Side-chain swaps in an antibody Fv against ribonuclease P protein component 4

A tyrosine, the only one at the site, sat on a helix of ribonuclease P protein component 4 from Methanomassiliicoccales, surrounded by a mix of basic and nonpolar side chains. The binder was an antibody Fv, with its heavy chain (HC) and light chain (LC) each numbered sequentially. Every statement about binding came from a predicted score for the interface, and the structures too were computed rather than measured.

Target sequence: MAKRRVTKKAASRIAEERMSALAEMSKTAARNGMDERAVRYVFIARMISQKTRTPMPEGFRFCKKCNTPFIPGRNCRVRLSGGRIVTTCERCNSVKRMPYSVER

Starting Fv: VH: QVQLVESGGGVVQPGRSLRLSCAASGFTLSNDEMHWVRQAPGKGLEWVAIILMGGSYKYYADSVKGRFTISRDNSKNTLHLQMNSLRAEDTAIYYCARETDPDGSPGGPAAGLVWGQGTTVTVSS VL: QSVLTQPPSVSEAPRQRVTISCSGSSSFIFPDMINWYQQFPGKAPKLLIYYKSSSPSGVSDRFSGSKSGTSASLAISGLQSEDEAYYYCAAEEIFSFSIVFGGGTKLTVL

This is the structural model for those sequences.
């Protein structure tokens, strides 16, 4: 039986579903102390993102150096310094600085 | 110690059903991806099914999709494979396999399969 | 459906080196994530190499893995008669969460 050809739109929708599942599973793994499993899930999600040109799930934060999914207070530190949000990955010690704005 | 013990194999006629079980000890089964992999007599390895960590996501090989169901019972720490509408080509040794850190360290990489010893399913008249 | 291709057999004299190739046909198979399994007759497979080139504890350093492009290779040096077995490469196909196994390679030590 011939298999149905997957369209680009259908492949992108499937990719989004898979990356969302991986993001959820990575945070669950990290909360359970299964750090290398969590990193593996983020790595796989990034590979899907790259191969399908589909952005990572909105709002999913992770270390771009070591693929740790960020869970503030557990595996990363978040501080405000010099008008920037400074996130430090506690697994690999990489630091990311992002500008921020104060709303009134 | 970590162990995976499969059971439930046997000889059945085509069109019948079997339910395989895999008893896990030494680890919490729901924390890992769990697989079924089979090997027909004299043939290579064929992946059958996966249940992801947490249990919400299950995926199947095309050859068994719609006929086989992977599941687990977290209270008994067991994995199951419900096999319906069995065919002669389903004849194989069925392995339960844990996707985990090869060295067994907590928090290690989940990068390889650790296998049980298998249970034999024969589908013949 | 993704395919991993291995030679059906390889052979080499004792104490020599042999390589077993594994090549994939799908863009969703990543050579950096290829694993190798050893299987003796009547036994369950055993993990030898994971993620291309990593070795579990207790696996001899005579076994090594590498990649070239879309292909992975298992190398066995210092061949011993105990190395006679079937060797399977395997890769996760990440789009389906499935595992694709190669057809297996029978190693004979002459």
């Amino acid at each position: 039986m011939a298999k149905r050809r997957v369209t680009k739109k259908a492949a992108s929708r499937i990719a989004e579903e898979r990356m969302s599942a991986l993001a959820e599973m990575s945070k669950t793994a990290a909360r359970n102390g299964m750090d290398e499993r969590a990193v593996r899930y983020v790595f796989i999600a990034r590979m899907i993102s790259q191969k399908t040109r589909t952005p990572m799930p909105e709002g999913f934060r992770f270390c771009k150096k070591c693929n740790t999914p960020f869970i503030p207070g557990r595996n990363c530190r978040v501080r405000l310094s010099g008008g920037r949000i400074v996130t430090t990955c506690e697994r690999c010690n990489s630091v990311k600085r992002m500008p921020y704005s104060v709303e009134r | 110690q970590v162990q995976l013990v499969e059971s439930g194999g046997g000889v059945v006629q085509p069109g019948r059903s079997l339910r395989l079980s895999c008893a896990a000890s030494g680890f919490t089964l729901s924390n890992d991806e769990m697989h079924w992999v089979r090997q027909a007599p004299g043939k290579g390895l064929e992946w059958v099914a996966i249940i992801l960590m947490g249990g919400s996501y299950k995926y199947y090989a095309d050859s068994v999709k719609g006929r086989f169901t992977i599941s687990r019972d977290n209270s008994k720490n067991t994995l199951h494979l419900q096999m319906n509408s069995l065919r002669a080509e389903d004849t194989a040794i069925y392995y339960c396999a844990r996707e985990t850190d090869p060295d067994g360290s907590p928090g290690g990489p989940a990068a390889g399969l650790v296998w049980g010893q298998g249970t034999t399913v024969t589908v013949s008249s | 459906q993704s395919v991993l291709t291995q030679p059906p057999s390889v052979s080499e004299a004792p104490r020599q080196r042999v390589t077993i190739s594994c090549s994939g046909s799908s863009s969703f198979i990543f050579p950096d994530m290829i694993n190798w399994y050893q299987q003796f007759p009547g036994k369950a497979p055993k993990l030898l190499i994971y993620y291309k080139s990593s070795s579990p504890s207790g696996v001899s350093d005579r076994f090594s893995g590498s990649k070239s492009g879309t292909s992975a290779s298992l190398a066995i040096s210092g061949l011993q008669s105990e190395d006679e077995a079937y060797y399977y490469c395997a890769a996760e196909e990440i789009f389906s969460f499935s595992i694709v196994f190669g057809g297996g390679t029978k190693l004979t030590v002459l």

The starting Fv could not be placed reliably on the target. A script made each candidate from the working design, meaning the best one so far, and the two were then compared.

The first candidate combined HC Y59H in CDR-H2 with LC S27D and F28D in CDR-L1, and it was a poorer predicted binder than the start. Acidic side chains might seem suited to so basic a target, but this set gave no dependable pose, so no contacts could explain the decline.

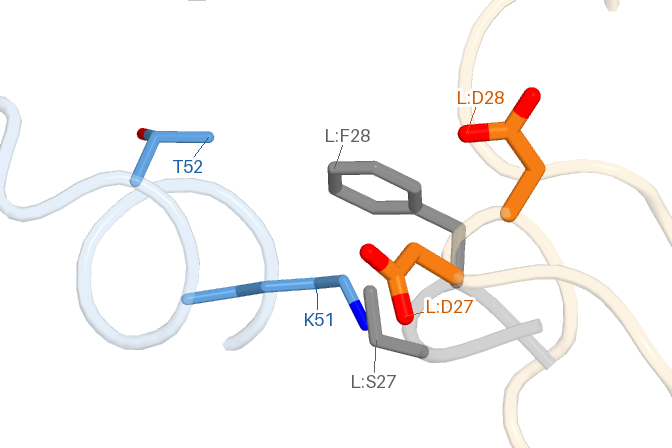
LC S27D and F28D are shown with target Lys51 and Thr52, with old side chains in gray, new ones in orange and target residues in blue. Throughout, dashed lines are the polar contacts of just the one model drawn; the discussion ignores those that don't recur across predictions.

HC Y59F, together with LC S27I and the CDR-L3 swap LC F97H, was inferior by the score. The swaps removed a hydroxyl from CDR-H2, added nonpolar bulk to CDR-L1 and put a more polar ring in CDR-L3. Placement stayed uncertain, and their effects could not be separated.

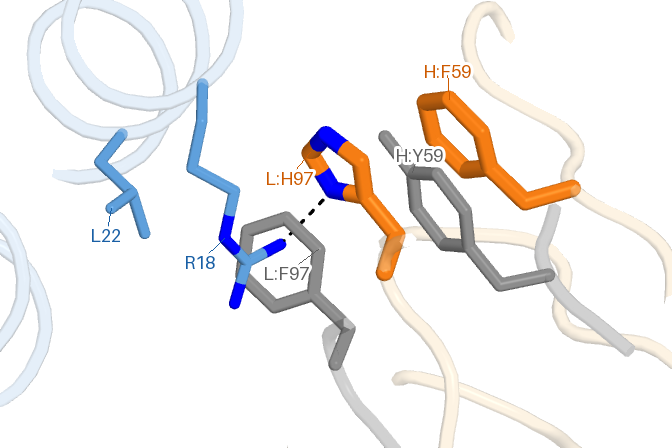
LC F97H and HC Y59F are shown with target Arg18 and Leu22.

With HC Y57K, HC G107D and LC F97L, predicted binding was reduced. Aromatic rings were lost from CDR-H2 and CDR-L3, and a flexible CDR-H3 glycine became an acid. There were no trustworthy contacts, before or after, to show which change mattered.

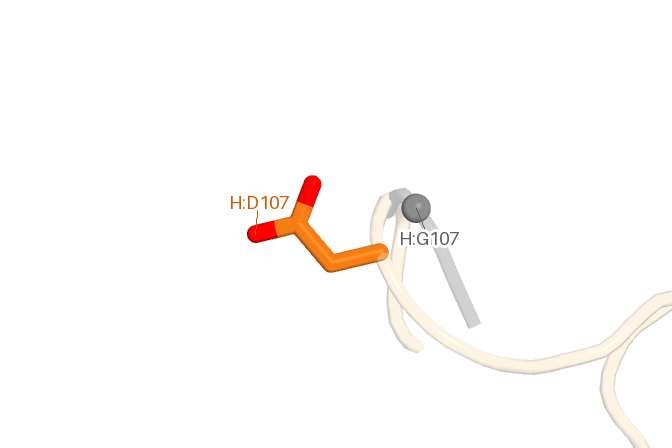
HC G107D is shown with the old binder laid onto the new pose and no target residue near enough to draw.

The single swap HC T100P in CDR-H3 was predicted to be harmful. Proline restricts the backbone and removes an amide hydrogen, which may have disturbed the loop, although without a settled pose this remained conjecture.

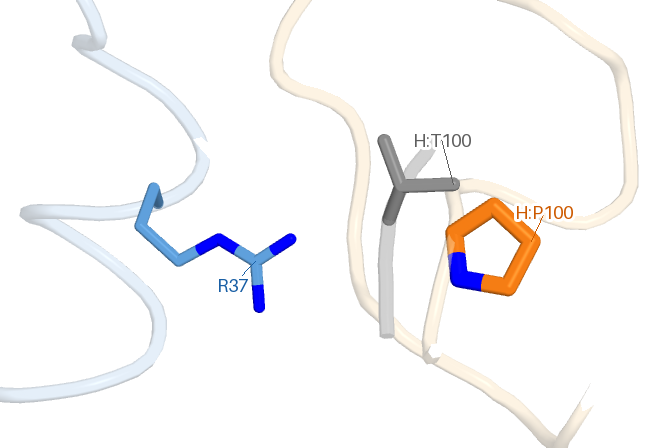
HC T100P is shown with target Arg37.

A candidate carrying HC G108E in CDR-H3 and LC F30Y and M33L in CDR-L1 was a poorer predicted binder. The LC swaps were conservative, whereas the HC swap added charge and bulk in place of a glycine. The orientation of the Fv was still unresolved, leaving the cause open.

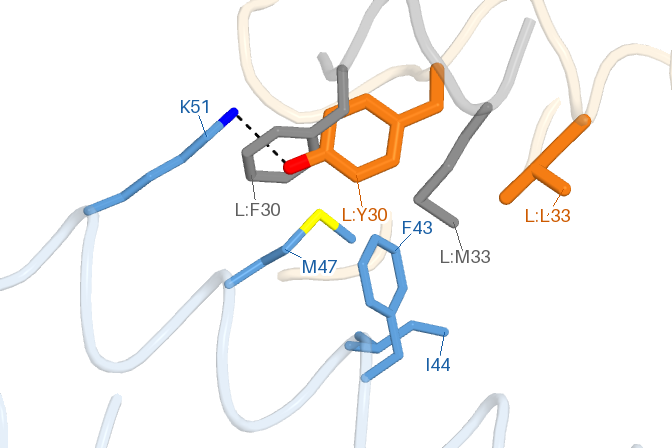
LC F30Y and M33L are shown with target Phe43, Ile44, Met47 and Lys51.

HC Y57F and Y59R, made along with LC S96T, reduced predicted binding. The new arginine brought positive charge to a binder facing an already basic protein, a possible liability that the uncertain model could not confirm. The starting Fv remained the working design.

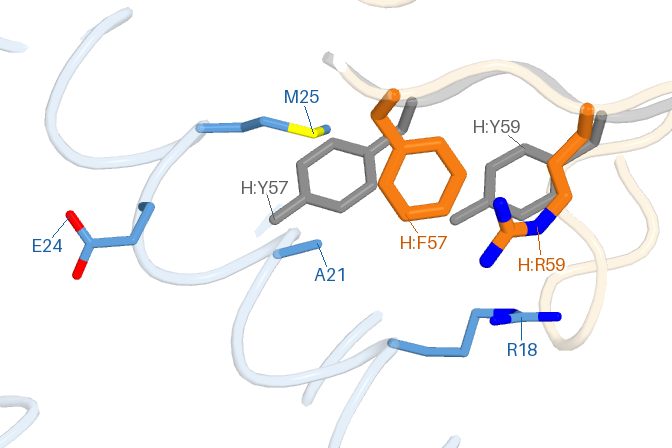
HC Y57F and Y59R are shown with target Arg18, Ala21, Glu24 and Met25.

LC I94F and S96Y, both in CDR-L3, improved predicted binding and were carried forward. The Fv now took a credible pose, in which LC Phe94 rested against target Ile44 while LC Tyr96 only grazed target Arg4 and Arg18. A broad aromatic ring suits an exposed nonpolar residue on a helix, so the phenylalanine offered the more obvious explanation, but neither swap was tested alone.

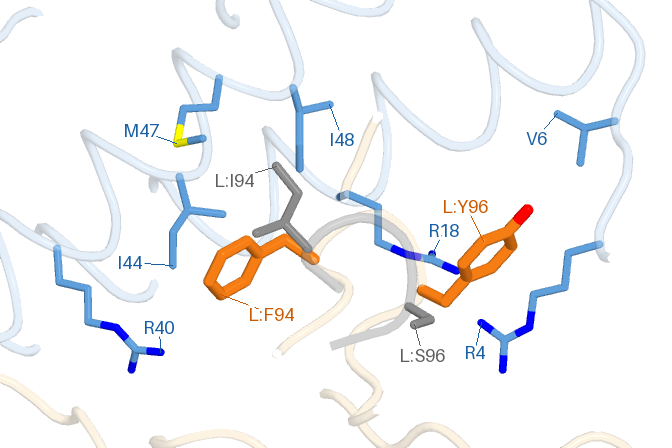
LC I94F and S96Y are shown with target residues including Arg4, Arg18, Ile44 and Met47.

Next came HC N31V in CDR-H1 with LC F94L and Y96R, a combination that was far inferior by the score. In the working design, HC Asn31 had lain against target Met34, LC Phe94 had covered target Ile44, and LC Tyr96 had brushed target Arg4 and Arg18. The candidate no longer held a defined pose. Less nonpolar coverage and an arginine placed near other arginines were both plausible causes, and the HC swap could also have contributed.

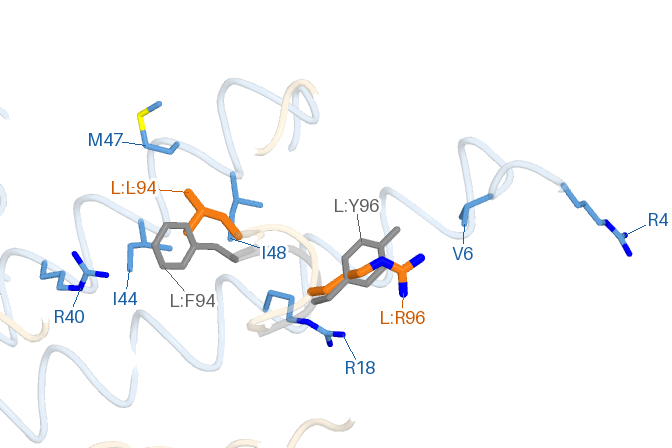
LC F94L and Y96R are shown with target residues including Arg4, Arg18, Ile44 and Met47.

LC S98D in CDR-L3 left predicted binding essentially unchanged. The serine had made no consistent contact, whereas the aspartate lay against target Lys3 and formed a salt bridge with it. An ion pair on a terminal loop may gain little over contact with water, which could explain why the swap was merely harmless. It was not kept.

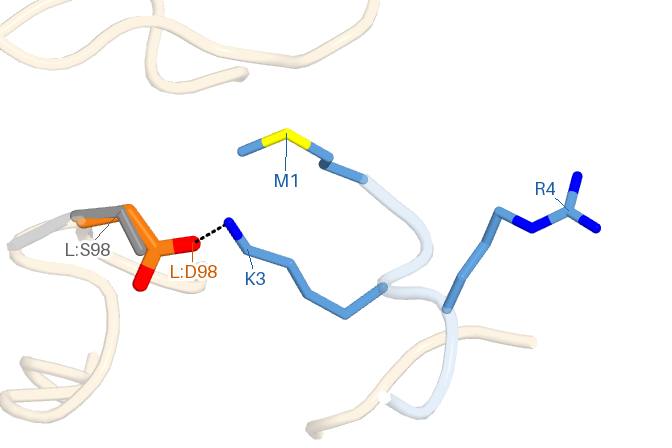
LC S98D is shown with target Met1, Lys3 and Arg4.

At the neighbouring position, LC F97I gave a much poorer predicted binder. The phenylalanine had packed against target Arg18 and Leu22, and with isoleucine the Fv could not be placed with confidence. Because this swap stood alone, it suggested that hydrophobicity was not enough here. A flat ring can lie along an arginine while reaching a leucine, which a shorter, branched side chain may be unable to do.

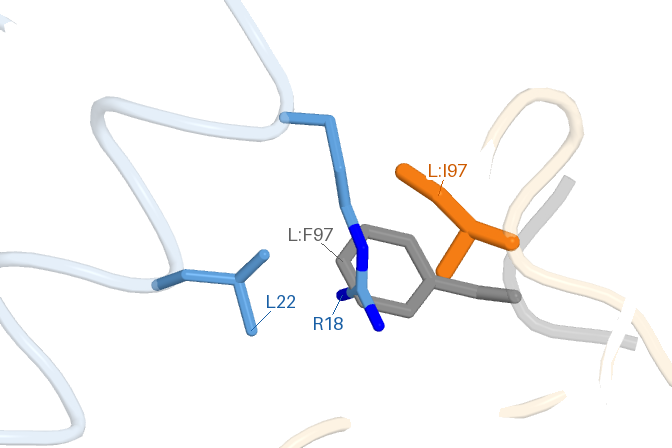
LC F97I is shown with target Arg18 and Leu22.

The pairing of HC Y57G with LC F94L was predicted to be harmful. It removed the CDR-H2 ring that had sat on target Ala21 and shrank the CDR-L3 side chain on target Ile44, and the pose became unreliable. Lost packing at either position could have been responsible.

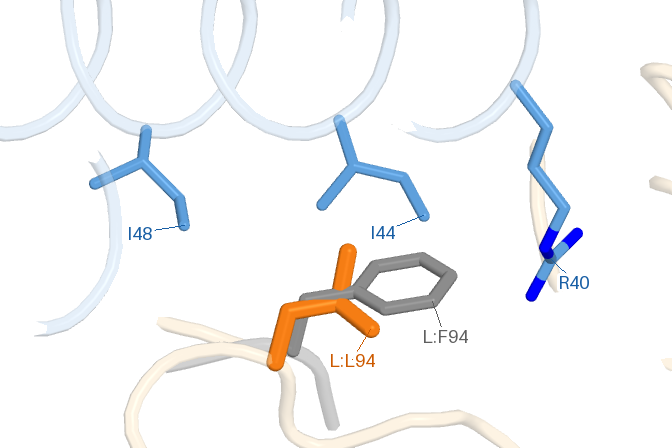
LC F94L is shown with target Arg40, Ile44 and Ile48.

LC F97Y reduced predicted binding, though less severely than isoleucine had. Tyrosine retained the ring that had met target Arg18 and Leu22, yet no reliable pose survived. Taken together, the single swaps at this position suggested a need for both aromatic shape and a nonpolar tip, perhaps because a hydroxyl was hard to accommodate near the target leucine.

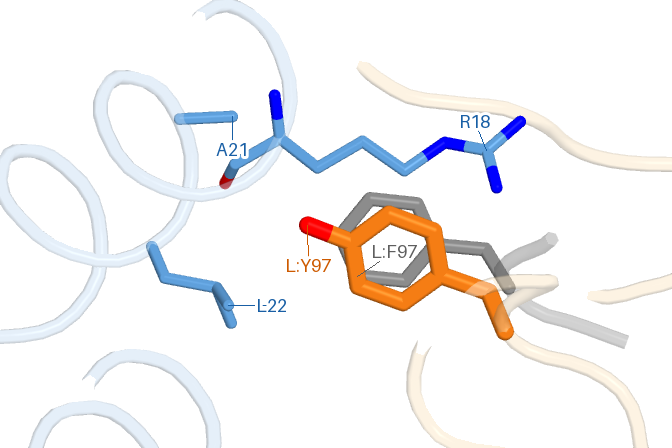
LC F97Y is shown with target Arg18, Ala21 and Leu22.

LC I29G in CDR-L1 was predicted to be helpful and entered the working design. The isoleucine had had no persistent contact with the target, and the glycine only just reached target Lys51. Elsewhere, HC Tyr57 gained a hydrogen bond to target Glu24, while LC Phe30 lost its packing against target Met47. The glycine's own contact hardly explained the gain, which may have come from a freer loop letting the Fv settle differently.

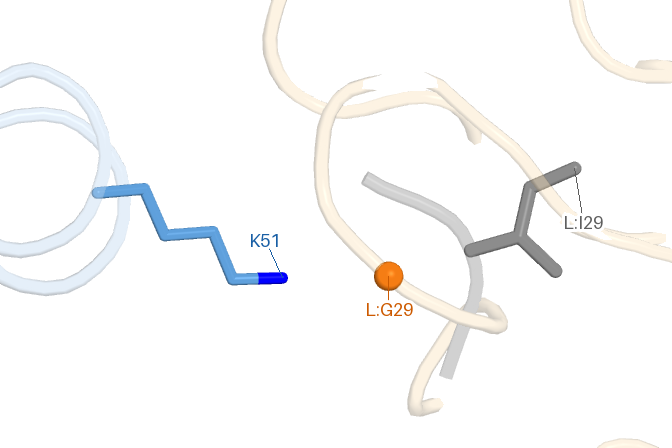
LC I29G is shown with target Lys51, with the old binder laid onto the new pose.

The candidate with HC Y59F, HC A110I and LC S27D was superior by the score, and all three swaps were retained. In CDR-H3, HC Ala110 had offered only a backbone hydrogen bond to target Arg40. Isoleucine kept that bond and added packing against target Glu36, Arg37 and Arg40, whose carbon-rich stems can support a nonpolar side chain. HC Phe59 stayed against target Arg18 but gave up the tyrosine's hydrogen bond and packing with target Glu17. LC Asp27 skimmed the target from Lys3 to Val6, where the serine had made no steady contact.

The pose also shifted. HC Glu33 gained salt bridges to target Arg37 and Arg40 and packed against the latter, while HC Tyr57 lost its hydrogen bond to target Glu24. Closer engagement of these arginines was a reasonable explanation for the improvement, but no individual swap could be credited.

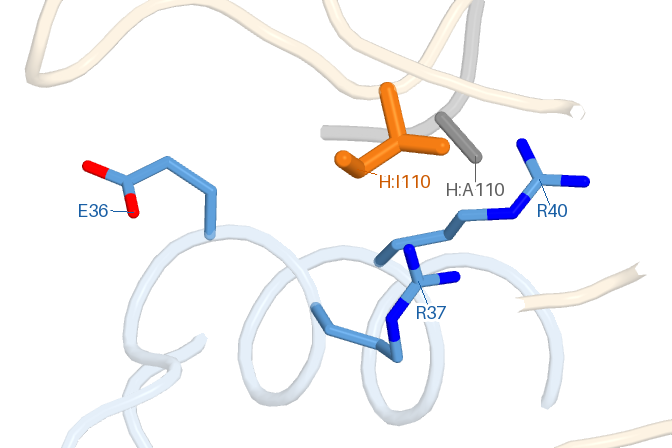
HC A110I is shown with target Glu36, Arg37 and Arg40, with the old binder laid onto the new pose.

With HC E33T in CDR-H1 and HC G107Y in CDR-H3, predicted binding was greatly reduced. HC Glu33 had formed salt bridges with target Arg37 and Arg40, packed against target Arg40 and Tyr41, and hydrogen-bonded to that tyrosine. HC Gly107 had made a backbone hydrogen bond to target Glu36. The candidate had no dependable pose. Threonine, being short and neutral, could not replace the ion pairs, and a bulky tyrosine may have distorted CDR-H3, so either swap or both could have caused the loss.

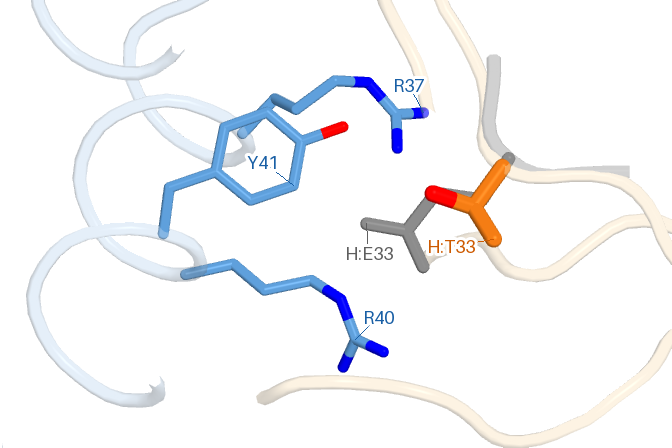
HC E33T is shown in an overlay with target Arg37, Arg40 and Tyr41.

The best design overall carried HC Y59F and A110I with LC S27D, I29G, I94F and S96Y. It was a far better predicted binder than the start, although its interface was modelled with only moderate confidence. HC Y59F and LC S27D had each appeared in an inferior early candidate, a reminder that the outcome of a combination did not settle the value of its members.

Final Fv: VH: QVQLVESGGGVVQPGRSLRLSCAASGFTLSNDEMHWVRQAPGKGLEWVAIILMGGSYKFYADSVKGRFTISRDNSKNTLHLQMNSLRAEDTAIYYCARETDPDGSPGGPIAGLVWGQGTTVTVSS VL: QSVLTQPPSVSEAPRQRVTISCSGSSDFGFPDMINWYQQFPGKAPKLLIYYKSSSPSGVSDRFSGSKSGTSASLAISGLQSEDEAYYYCAAEEFFYFSIVFGGGTKLTVL

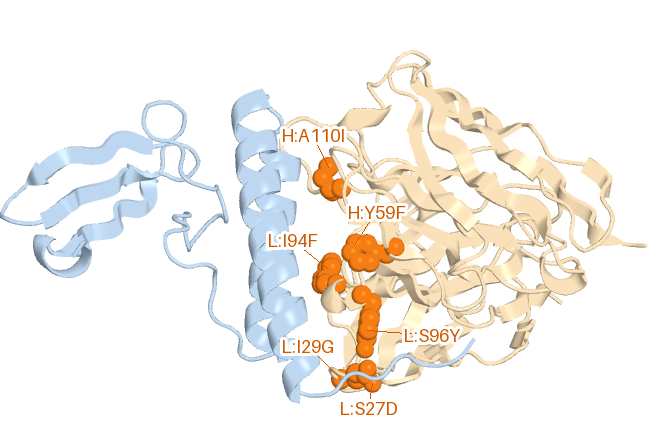
The whole final complex is shown with the target in pale blue, the binder in pale orange and the side chains that differ from the start as orange spheres.

Overall, the predictions favored a binder that met target Arg37 and Arg40 with acidic side chains and close packing. HC Asp32 and Glu33 paired with the former, and HC Glu33, HC Glu99 and LC Glu92 with the latter, while HC Ile110 lay against both and HC Gly107 made a backbone hydrogen bond to target Glu36. Further along, LC Asp32 paired with target Lys51. On the nonpolar faces of the helices, the favored design used large hydrophobic residues. LC Phe94 covered target Phe43, Ile44 and Met47, LC Phe95 met target Ala11, Ile14 and Ala15, and HC Leu52, Met53 and Tyr57 gathered around target Met25. Most of these preferences rested on modelled contacts or combined swaps, and the clearest isolated one was for phenylalanine at LC 97, against target Arg18 and Leu22. Glycine was also preferred to isoleucine at LC 29.

The predictions argued against isoleucine or tyrosine at LC 97 and, less directly, against shrinking LC Phe94 or HC Tyr57, neutralizing HC Glu33 or enlarging HC Gly107. An added salt bridge to the target's N-terminal loop brought no predicted gain, suggesting that acidic residues were better placed opposite the arginines on the helix.